# Designing a minibinder for a winged helix-turn-helix regulator

The target is a winged helix-turn-helix transcriptional regulator from Sphingomonadaceae.

Target sequence: MCVETNLIGDVPLRQAESDEIFHHLTRRWVLQILMALNSRQMRFTCLRRAIPKVSANVLTARLRELETARLITRTNLPPPTVYQVYELGPLAQDLRPALDHLEHWKLHLSEFNRSTPLDDEQ

Starting binder, 67 residues: NEDEEELLLRGLGAILFAALMKRRSKSEEGRKILRRFAREIRDYAKDFSPEKAEWYNEVIRKIFEAQ

This is the structural model for those sequences.
Amino acid sequence: MCVETNLIGDVPLRQAESDEIFHHLTRRWVLQILMALNSRQMRFTCLRRAIPKVSANVLTARLRELETARLITRTNLPPPTVYQVYELGPLAQDLRPALDHLEHWKLHLSEFNRSTPLDDEQ
Amino acid sequence: NEDEEELLLRGLGAILFAALMKRRSKSEEGRKILRRFAREIRDYAKDFSPEKAEWYNEVIRKIFEAQ
Repeated sequence: MCVETNLIGDVPLRQAESDEIFHHLTRRWVLQILMALNSRQMRFTCLRRAIPKVSANVLTARLRELETARLITRTNLPPPTVYQVYELGPLAQDLRPALDHLEHWKLHLSEFNRSTPLDDEQ
Repeated sequence: NEDEEELLLRGLGAILFAALMKRRSKSEEGRKILRRFAREIRDYAKDFSPEKAEWYNEVIRKIFEAQ
């Protein structure tokens, strides 16, 4: 173990760690999930509504992968509502300025969500 | 078409990665990581229409200038 605090505090993402994060951030649906959560915490059903083309199975898988990567956090709300909510995780807090810029530029994301057919046409 | 739009959205994810690395990079190791991915990030635009490629490159520029 390196005892130098600069190495610990400035341990850059190791190659395997950076490859993993790159892979997660470039997966289908992940941008839309992060942009949705940039605005507020959301329940699973709210995310489904924000990304109508994603299937429940795929969304579940993406959310689990993002949680493992600490890009999102899942929290159980206290009683009487026992719903789980998702929010941007600690690693993704550094992404908020970039996510804010993407929202300001009227990205093709809304056109993708509205104008794309439900299935790939083959 | 839909393949191009999906590729654009995944490319924007790659741009978010670069923004994250730039914010976390204060060392030579962080800059090496960013250089390693720079070609892959730019390569998303290889098959875009010229209009989308220009827009994609503008997004890269603006996100990095905002930092």

Every structure here, and every verdict on whether binding rises, falls or holds, is computed rather than measured.

## Design 1

Leu8→Met, Leu16→Ile and Arg36→Gln together are a large predicted loss against the template, our best binder so far. No reliable complex emerges. In the template's first helix, Leu16 nestles among the target's Leu31, Leu95, Ala98, Leu99 and Leu102, where isoleucine's branching may fit poorly. On the second helix, glutamine cannot keep Arg36's salt bridge to target Asp19.

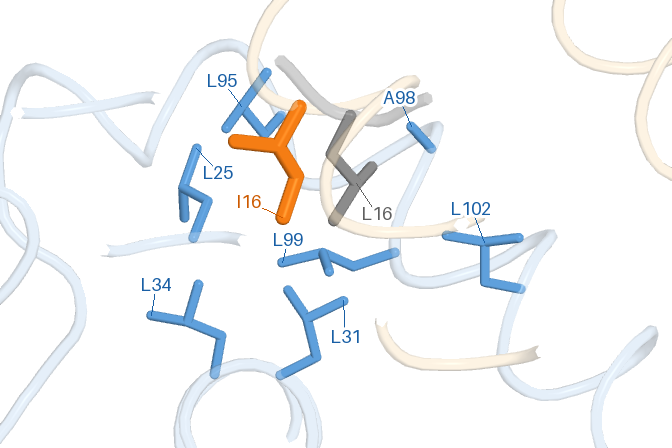
Leu16→Ile near target Leu31, Leu95 and Leu102, with the old side chain gray, the new one orange and target residues blue. These views use one predicted model apiece and draw its polar contacts as dashes; the description keeps to bonds found in a majority of the models.

## Design 2

Leu8→Lys, Phe17→Thr and Arg24→Glu sharply weaken predicted binding, leaving the pose uncertain. In the template, Phe17 lies against the target's Ser18, Ile21, Phe22 and Leu25, a patch threonine is probably too small to cover. Arg24 pairs with target Asp94, which glutamate would tend to repel.

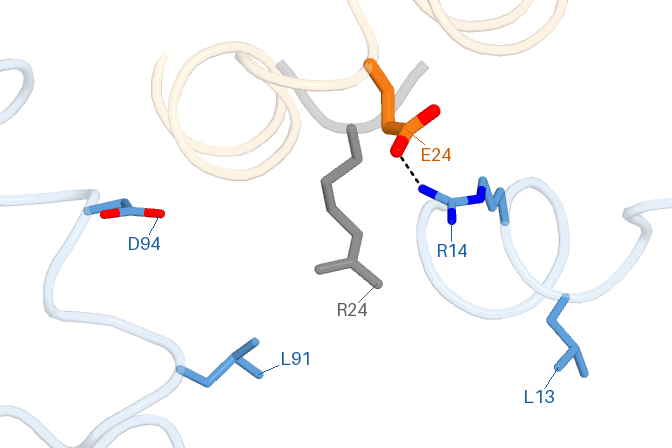
Arg24→Glu beside target Leu13, Leu91 and Asp94.

## Design 3

With Glu5→Pro, Glu6→Lys and Ala14→Pro, the variant is expected to bind far more weakly than the template, and cannot be placed reliably. Both prolines enter the first helix and could distort it. Lysine also puts a positive charge where Glu6 forms a salt bridge with the target's Arg28.

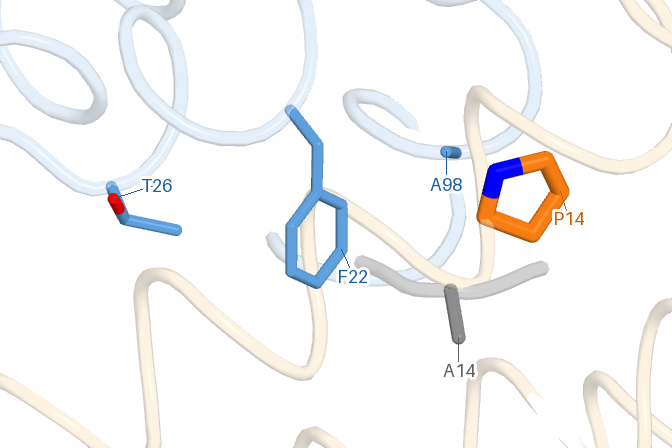
Ala14→Pro near target Phe22 and Thr26.

## Design 4

For Arg10→Tyr, the computed verdict is a large loss, with no dependable pose. The template's Arg10 rests on target Thr26 and hydrogen-bonds to its backbone. A stiff aromatic ring probably cannot reproduce the reach of that long, flexible side chain.

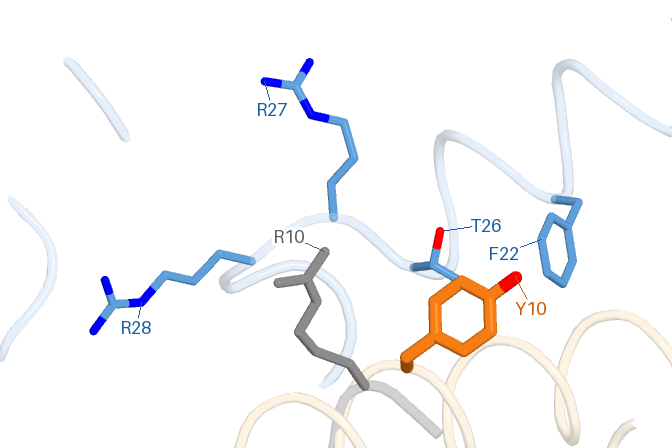
Arg10→Tyr near target Thr26, Arg27 and Arg28.

## Design 5

Make Glu6→Asp, Arg36→Glu and Ala66→Leu, and predicted recognition deteriorates badly, leaving no trustworthy complex. Aspartate keeps the negative charge facing the target's Arg28, while leucine adds bulk near its His101. The likeliest problem is binder position 36, where an acid now faces target Asp19.

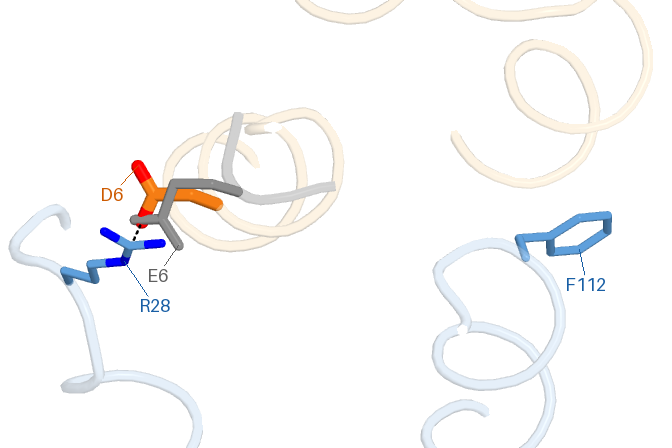
Glu6→Asp with target Arg28 and Phe112.

## Design 6

Leu20→Val, Arg36→Thr and Ala66→Glu amount to a large predicted loss, and the pose is unresolved. Valine may fall short of the target's Leu91 and Leu95, which Leu20 reaches. Threonine gives up Arg36's salt bridge, along with the length that lets it hydrogen-bond to target Ser18.

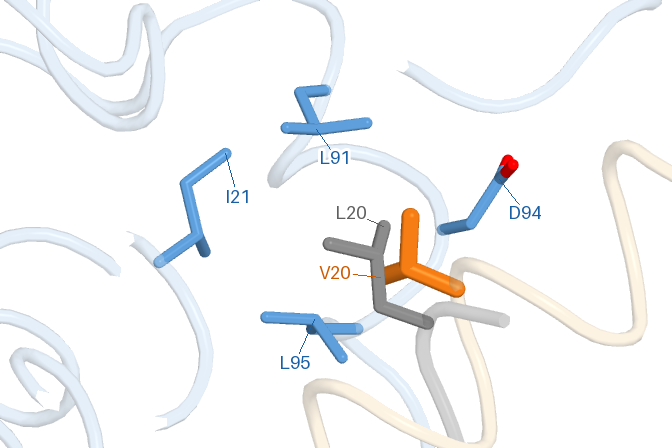
Leu20→Val facing target Leu91 and Leu95.

## Design 7

Leu9→Met, Gly13→Ala and Arg36→Val greatly weaken modelled binding, with no convincing placement. Leu9 touches the target's Leu31, and Gly13 grazes its Leu25 and Thr26, where even a methyl group might crowd. Every replacement of Arg36 has now fared badly, though always alongside other substitutions.

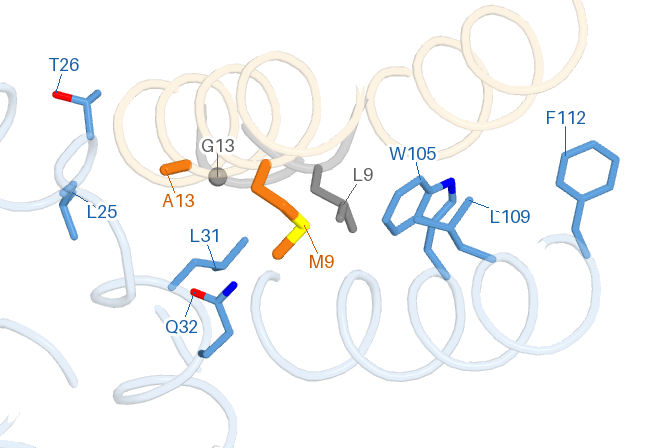
Leu9→Met and Gly13→Ala near target Leu25, Thr26 and Leu31.

## Design 8

With Glu2→Asp, Glu6→Asp and Lys62→Ser, the variant is predicted to bind more tightly than the template. Asp2 forms a salt bridge to the target's Lys53, where Glu2 had no steady partner, and Asp6 keeps the bridge to its Arg28. On the third helix, Ser62 still touches target Trp105 and adds a hydrogen bond to it, although binder Ile63 loses contact with that ring.

The new polar contacts plausibly explain the gain, and Glu6→Asp looks an unlikely sole cause of Design 5's trouble. This design becomes the template.

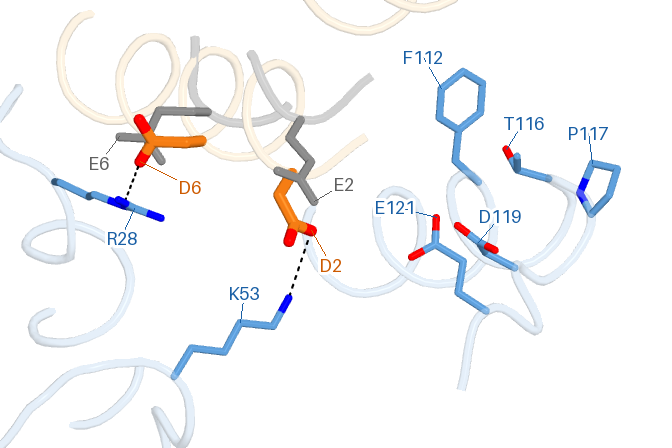
Glu6→Asp and Glu2→Asp with target Arg28 and Lys53.

## Design 9

The computed verdict on Leu8→Ile, Arg10→Ala and Arg23→Asn is a large loss. Binder position 8 only brushes the target either way. Arg10 and Arg23, however, hydrogen-bond to the backbones of target Thr26 and Asp94, respectively. Their shorter replacements lose those bonds and hardly reach either partner, which likely loosens the first helix.

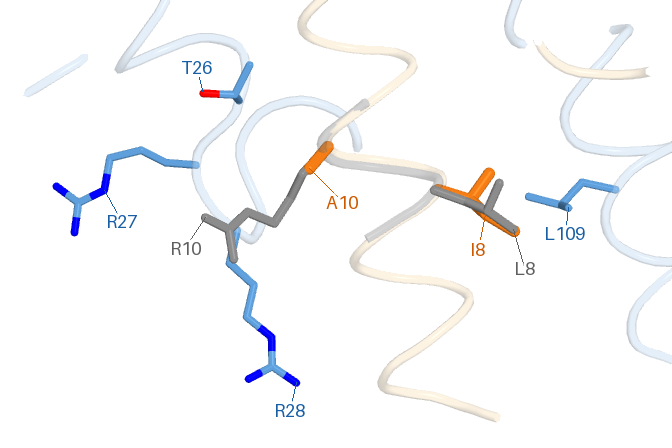
Arg10→Ala and Leu8→Ile near target Thr26, Arg28 and Leu109.

## Design 10

Introduce Arg10→Phe, Arg24→Gln and Glu29→Gln, and recognition is expected to drop steeply, with no reliable pose. Phenylalanine cannot supply Arg10's hydrogen bond, and neutral glutamine cannot supply Arg24's salt bridge to the target's Asp94. Glu29 has no steady target contact to lose.

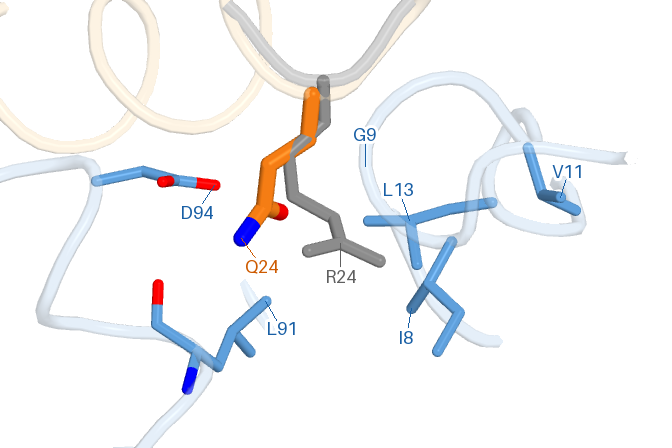
Arg24→Gln near target Leu91 and Asp94, with the variant laid onto the template's pose.

## Design 11

Asp6→Trp, Leu12→Met and Leu20→Trp are a large loss for predicted binding. Some contacts grow: Met12 additionally reaches the target's Trp105, while Trp20 adds target Ile21 and a hydrogen bond to the backbone of target Leu91. But Trp6 cannot form the salt bridge to target Arg28, and the binder's Asp2 loses its bridge too. The extra packing apparently does not compensate.

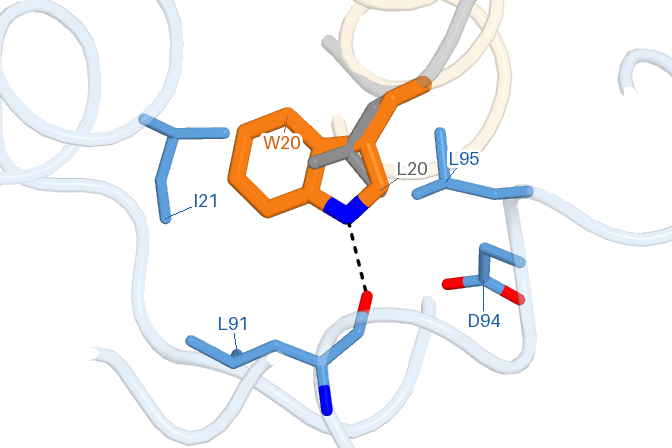
Leu20→Trp among target Ile21, Leu91 and Leu95.

## Design 12

Ser27→Phe markedly weakens predicted binding. This loop position makes no steady target contact before or after. Elsewhere, binder Phe37 leaves target Asp19 and Ser62 no longer lies against target Trp105, while Ile33 picks up target Phe22. These shifts do not clearly explain so large a drop.

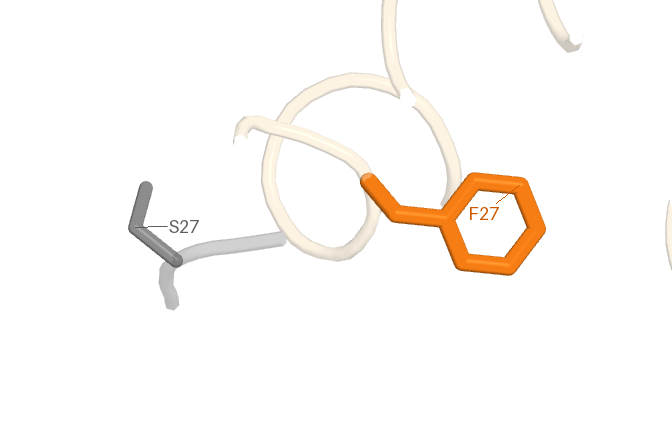
Ser27→Phe, with the old binder laid onto the new pose and no target residue close enough to draw.

## Design 13

With Gly13→Trp, Arg23→His and Val59→Trp, the variant is modelled as binding far more weakly, and its placement is uncertain. Tryptophan probably lacks room where Gly13 skims the target's Leu25 and Thr26. Histidine shortens the binder's reach toward target Asp94, and Trp59 adds bulk where valine already meets target Trp105.

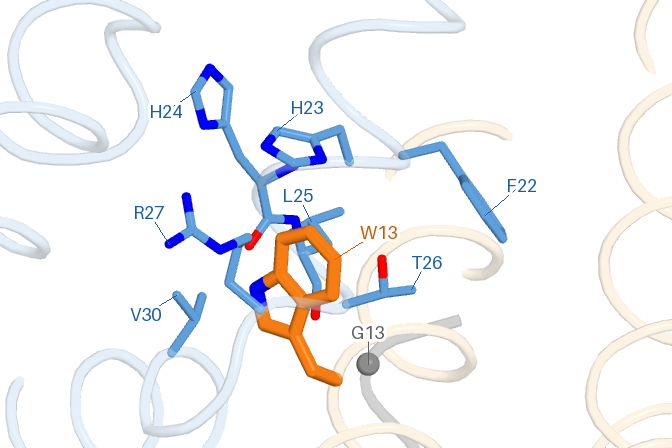
Gly13→Trp near target Leu25 and Thr26, with the variant laid onto the template's pose.

## Design 14

For Leu9→Asn, the computed verdict is a gain. Asparagine keeps leucine's contacts with the target's Leu31 and Gln32 and adds a hydrogen bond to its Lys106. This spot borders both oily and polar side chains, which may be why a compact amide suits it. Binder Arg23 loses its backbone hydrogen bond to target Asp94, yet the design comes out ahead and becomes the template.

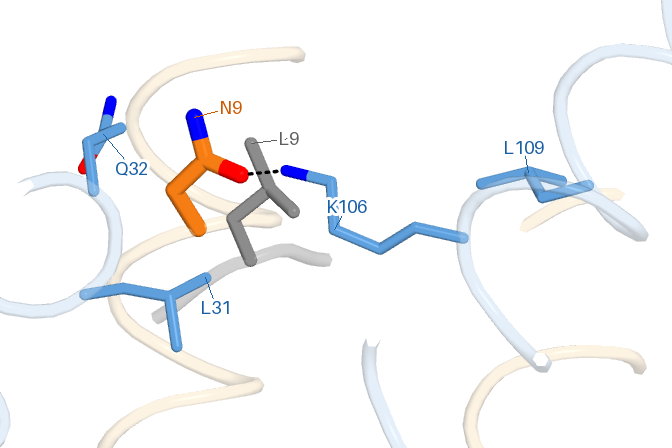
Leu9→Asn with target Leu31, Gln32 and Lys106.

## Design 15

Make Arg23→Lys, Glu28→Ala and Ile63→Leu, and predicted recognition improves. Lys23 still touches the target's Asp94, though without arginine's salt bridge, and binder position 28 stays off the interface. Leu63 settles against target Ala98 and His101, where isoleucine had no steady contact.

Binder Trp55 and Ser62 also gain hydrogen bonds to target Trp105, the former through that residue's backbone. A better-seated third helix is a plausible explanation, but no substitution is isolated. All three pass into the template.

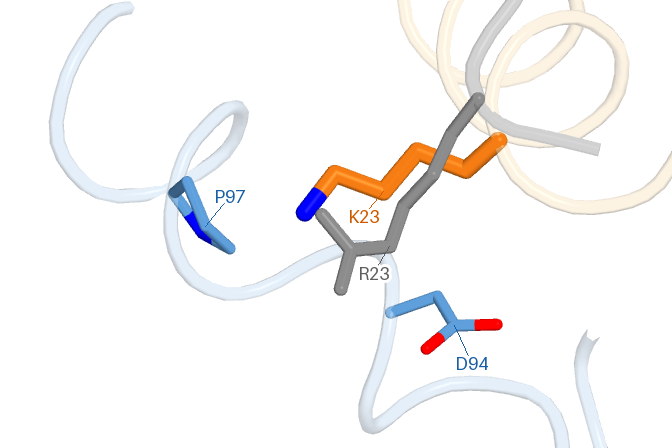
Arg23→Lys beside target Asp94 and Pro97.

## Design 16

Ala14→Leu is a large predicted loss, and no dependable complex forms. The template's Ala14 sits directly against the target's Phe22. A methyl group seems to fill the available space, so leucine would likely push the helix away.

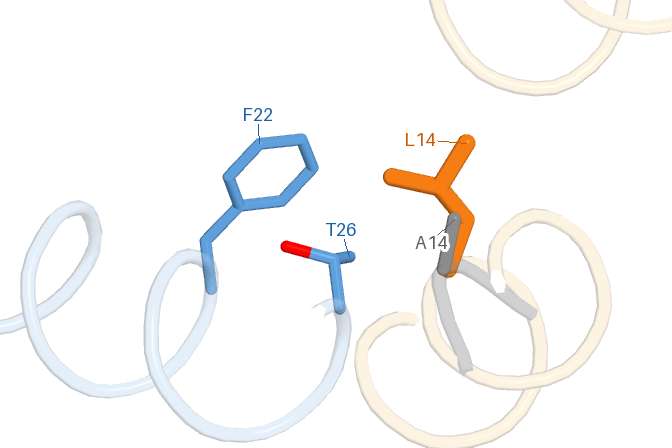
Ala14→Leu near target Phe22 and Thr26.

## Design 17

Glu5→Tyr, Asp6→Asn and Phe17→Leu severely weaken modelled binding and leave the pose in doubt. Glu5 has no steady partner, but Asn6 removes the charge that pairs with the target's Arg28. Leucine, though hydrophobic, offers less surface than Phe17 to the patch around target Ile21 and Phe22.

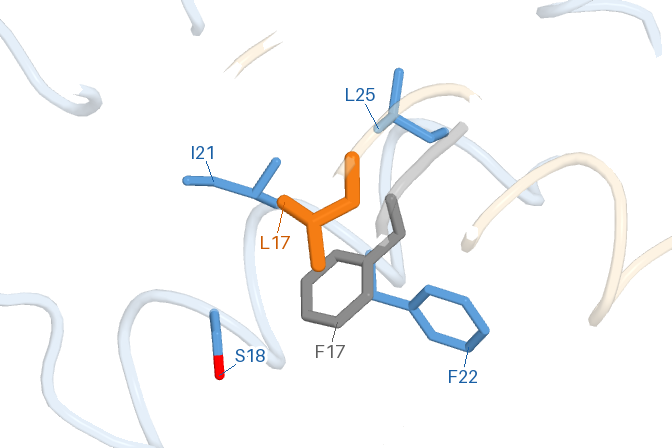
Phe17→Leu facing target Ser18, Ile21, Phe22 and Leu25.

## Design 18

With Ala14→Gly, Ile33→Leu and Val59→Ile, the variant is expected to bind more weakly than the template. Leu33 gains contact with the target's Gln15, and Ile59 stays on its Trp105. Gly14, however, only grazes target Phe22, and binder Leu16 slips off target Leu95. Glycine may leave a gap and destabilize the helix, suggesting that alanine is the best size here.

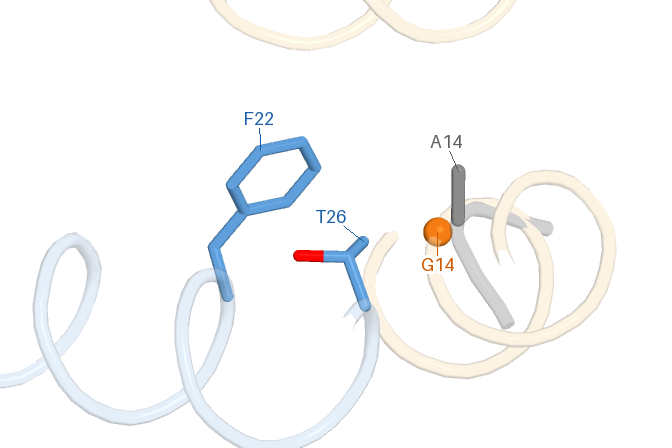
Ala14→Gly near target Phe22 and Thr26.

## Design 19

The computed verdict on Glu40→Lys, Lys46→Glu and Ile60→Tyr is essentially no change. Lys40 rests on the target's Phe22 just as glutamate did, so this contact probably depends more on the carbon chain than on the charge. Binder positions 46 and 60 have no steady target contact in either form. The template stays.

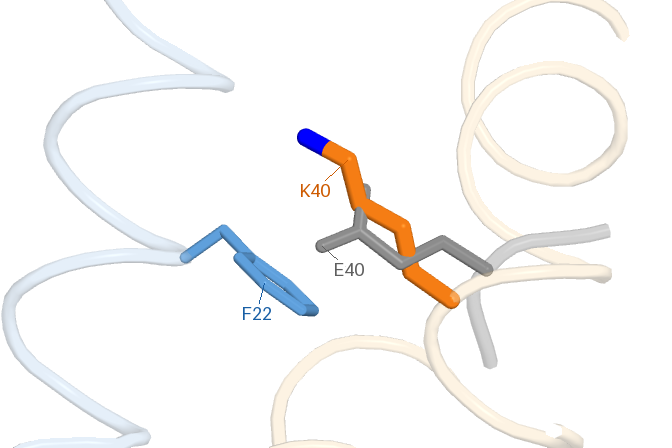
Glu40→Lys beside target Phe22.

## What this target wants

The best binder overall is Design 15, predicted to bind far better than the start and with a confidently modelled interface. It carries Glu2→Asp, Glu6→Asp, Leu9→Asn, Arg23→Lys, Glu28→Ala, Lys62→Ser and Ile63→Leu.

Final sequence: NDDEEDLLNRGLGAILFAALMKKRSKSAEGRKILRRFAREIRDYAKDFSPEKAEWYNEVIRSLFEAQ

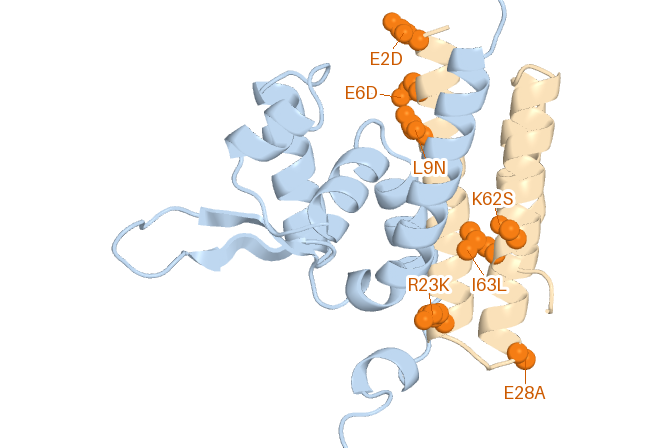
The whole final complex, with the target pale blue, the binder pale orange and side chains that differ from the start as orange spheres.

The predictions favor a first helix with a closely fitted hydrophobic face: Leu12, Leu16 and Leu20 against the target's leucine-rich surface, and Phe17 across its Ile21, Phe22 and Leu25. Beside these, binder positions 13 and 14 do best as glycine and alanine.

Around that core, they favor matched polar groups. The binder's Asp2 and Asp6 meet the target's Lys53 and Arg28, its Arg24 and Arg36 meet target Asp94 and Asp19, and its Asn9 bonds to target Lys106. Arg10 keeps a long side chain over target Thr26. On the third helix, Trp55, Val59 and Ser62 gather around target Trp105, with Leu63 against target Ala98 and His101.

The predictions argue against prolines in the first helix, bulk at binder positions 13 and 14, aromatics at 10, shrinking Phe17, and neutralizing or reversing the charges at 6, 24 and 36. Most of these warnings come from combined substitutions. Only Arg10→Tyr, Ala14→Leu and Ser27→Phe are predicted to be harmful when tried alone, and the last shows that even a loop outside the interface can matter.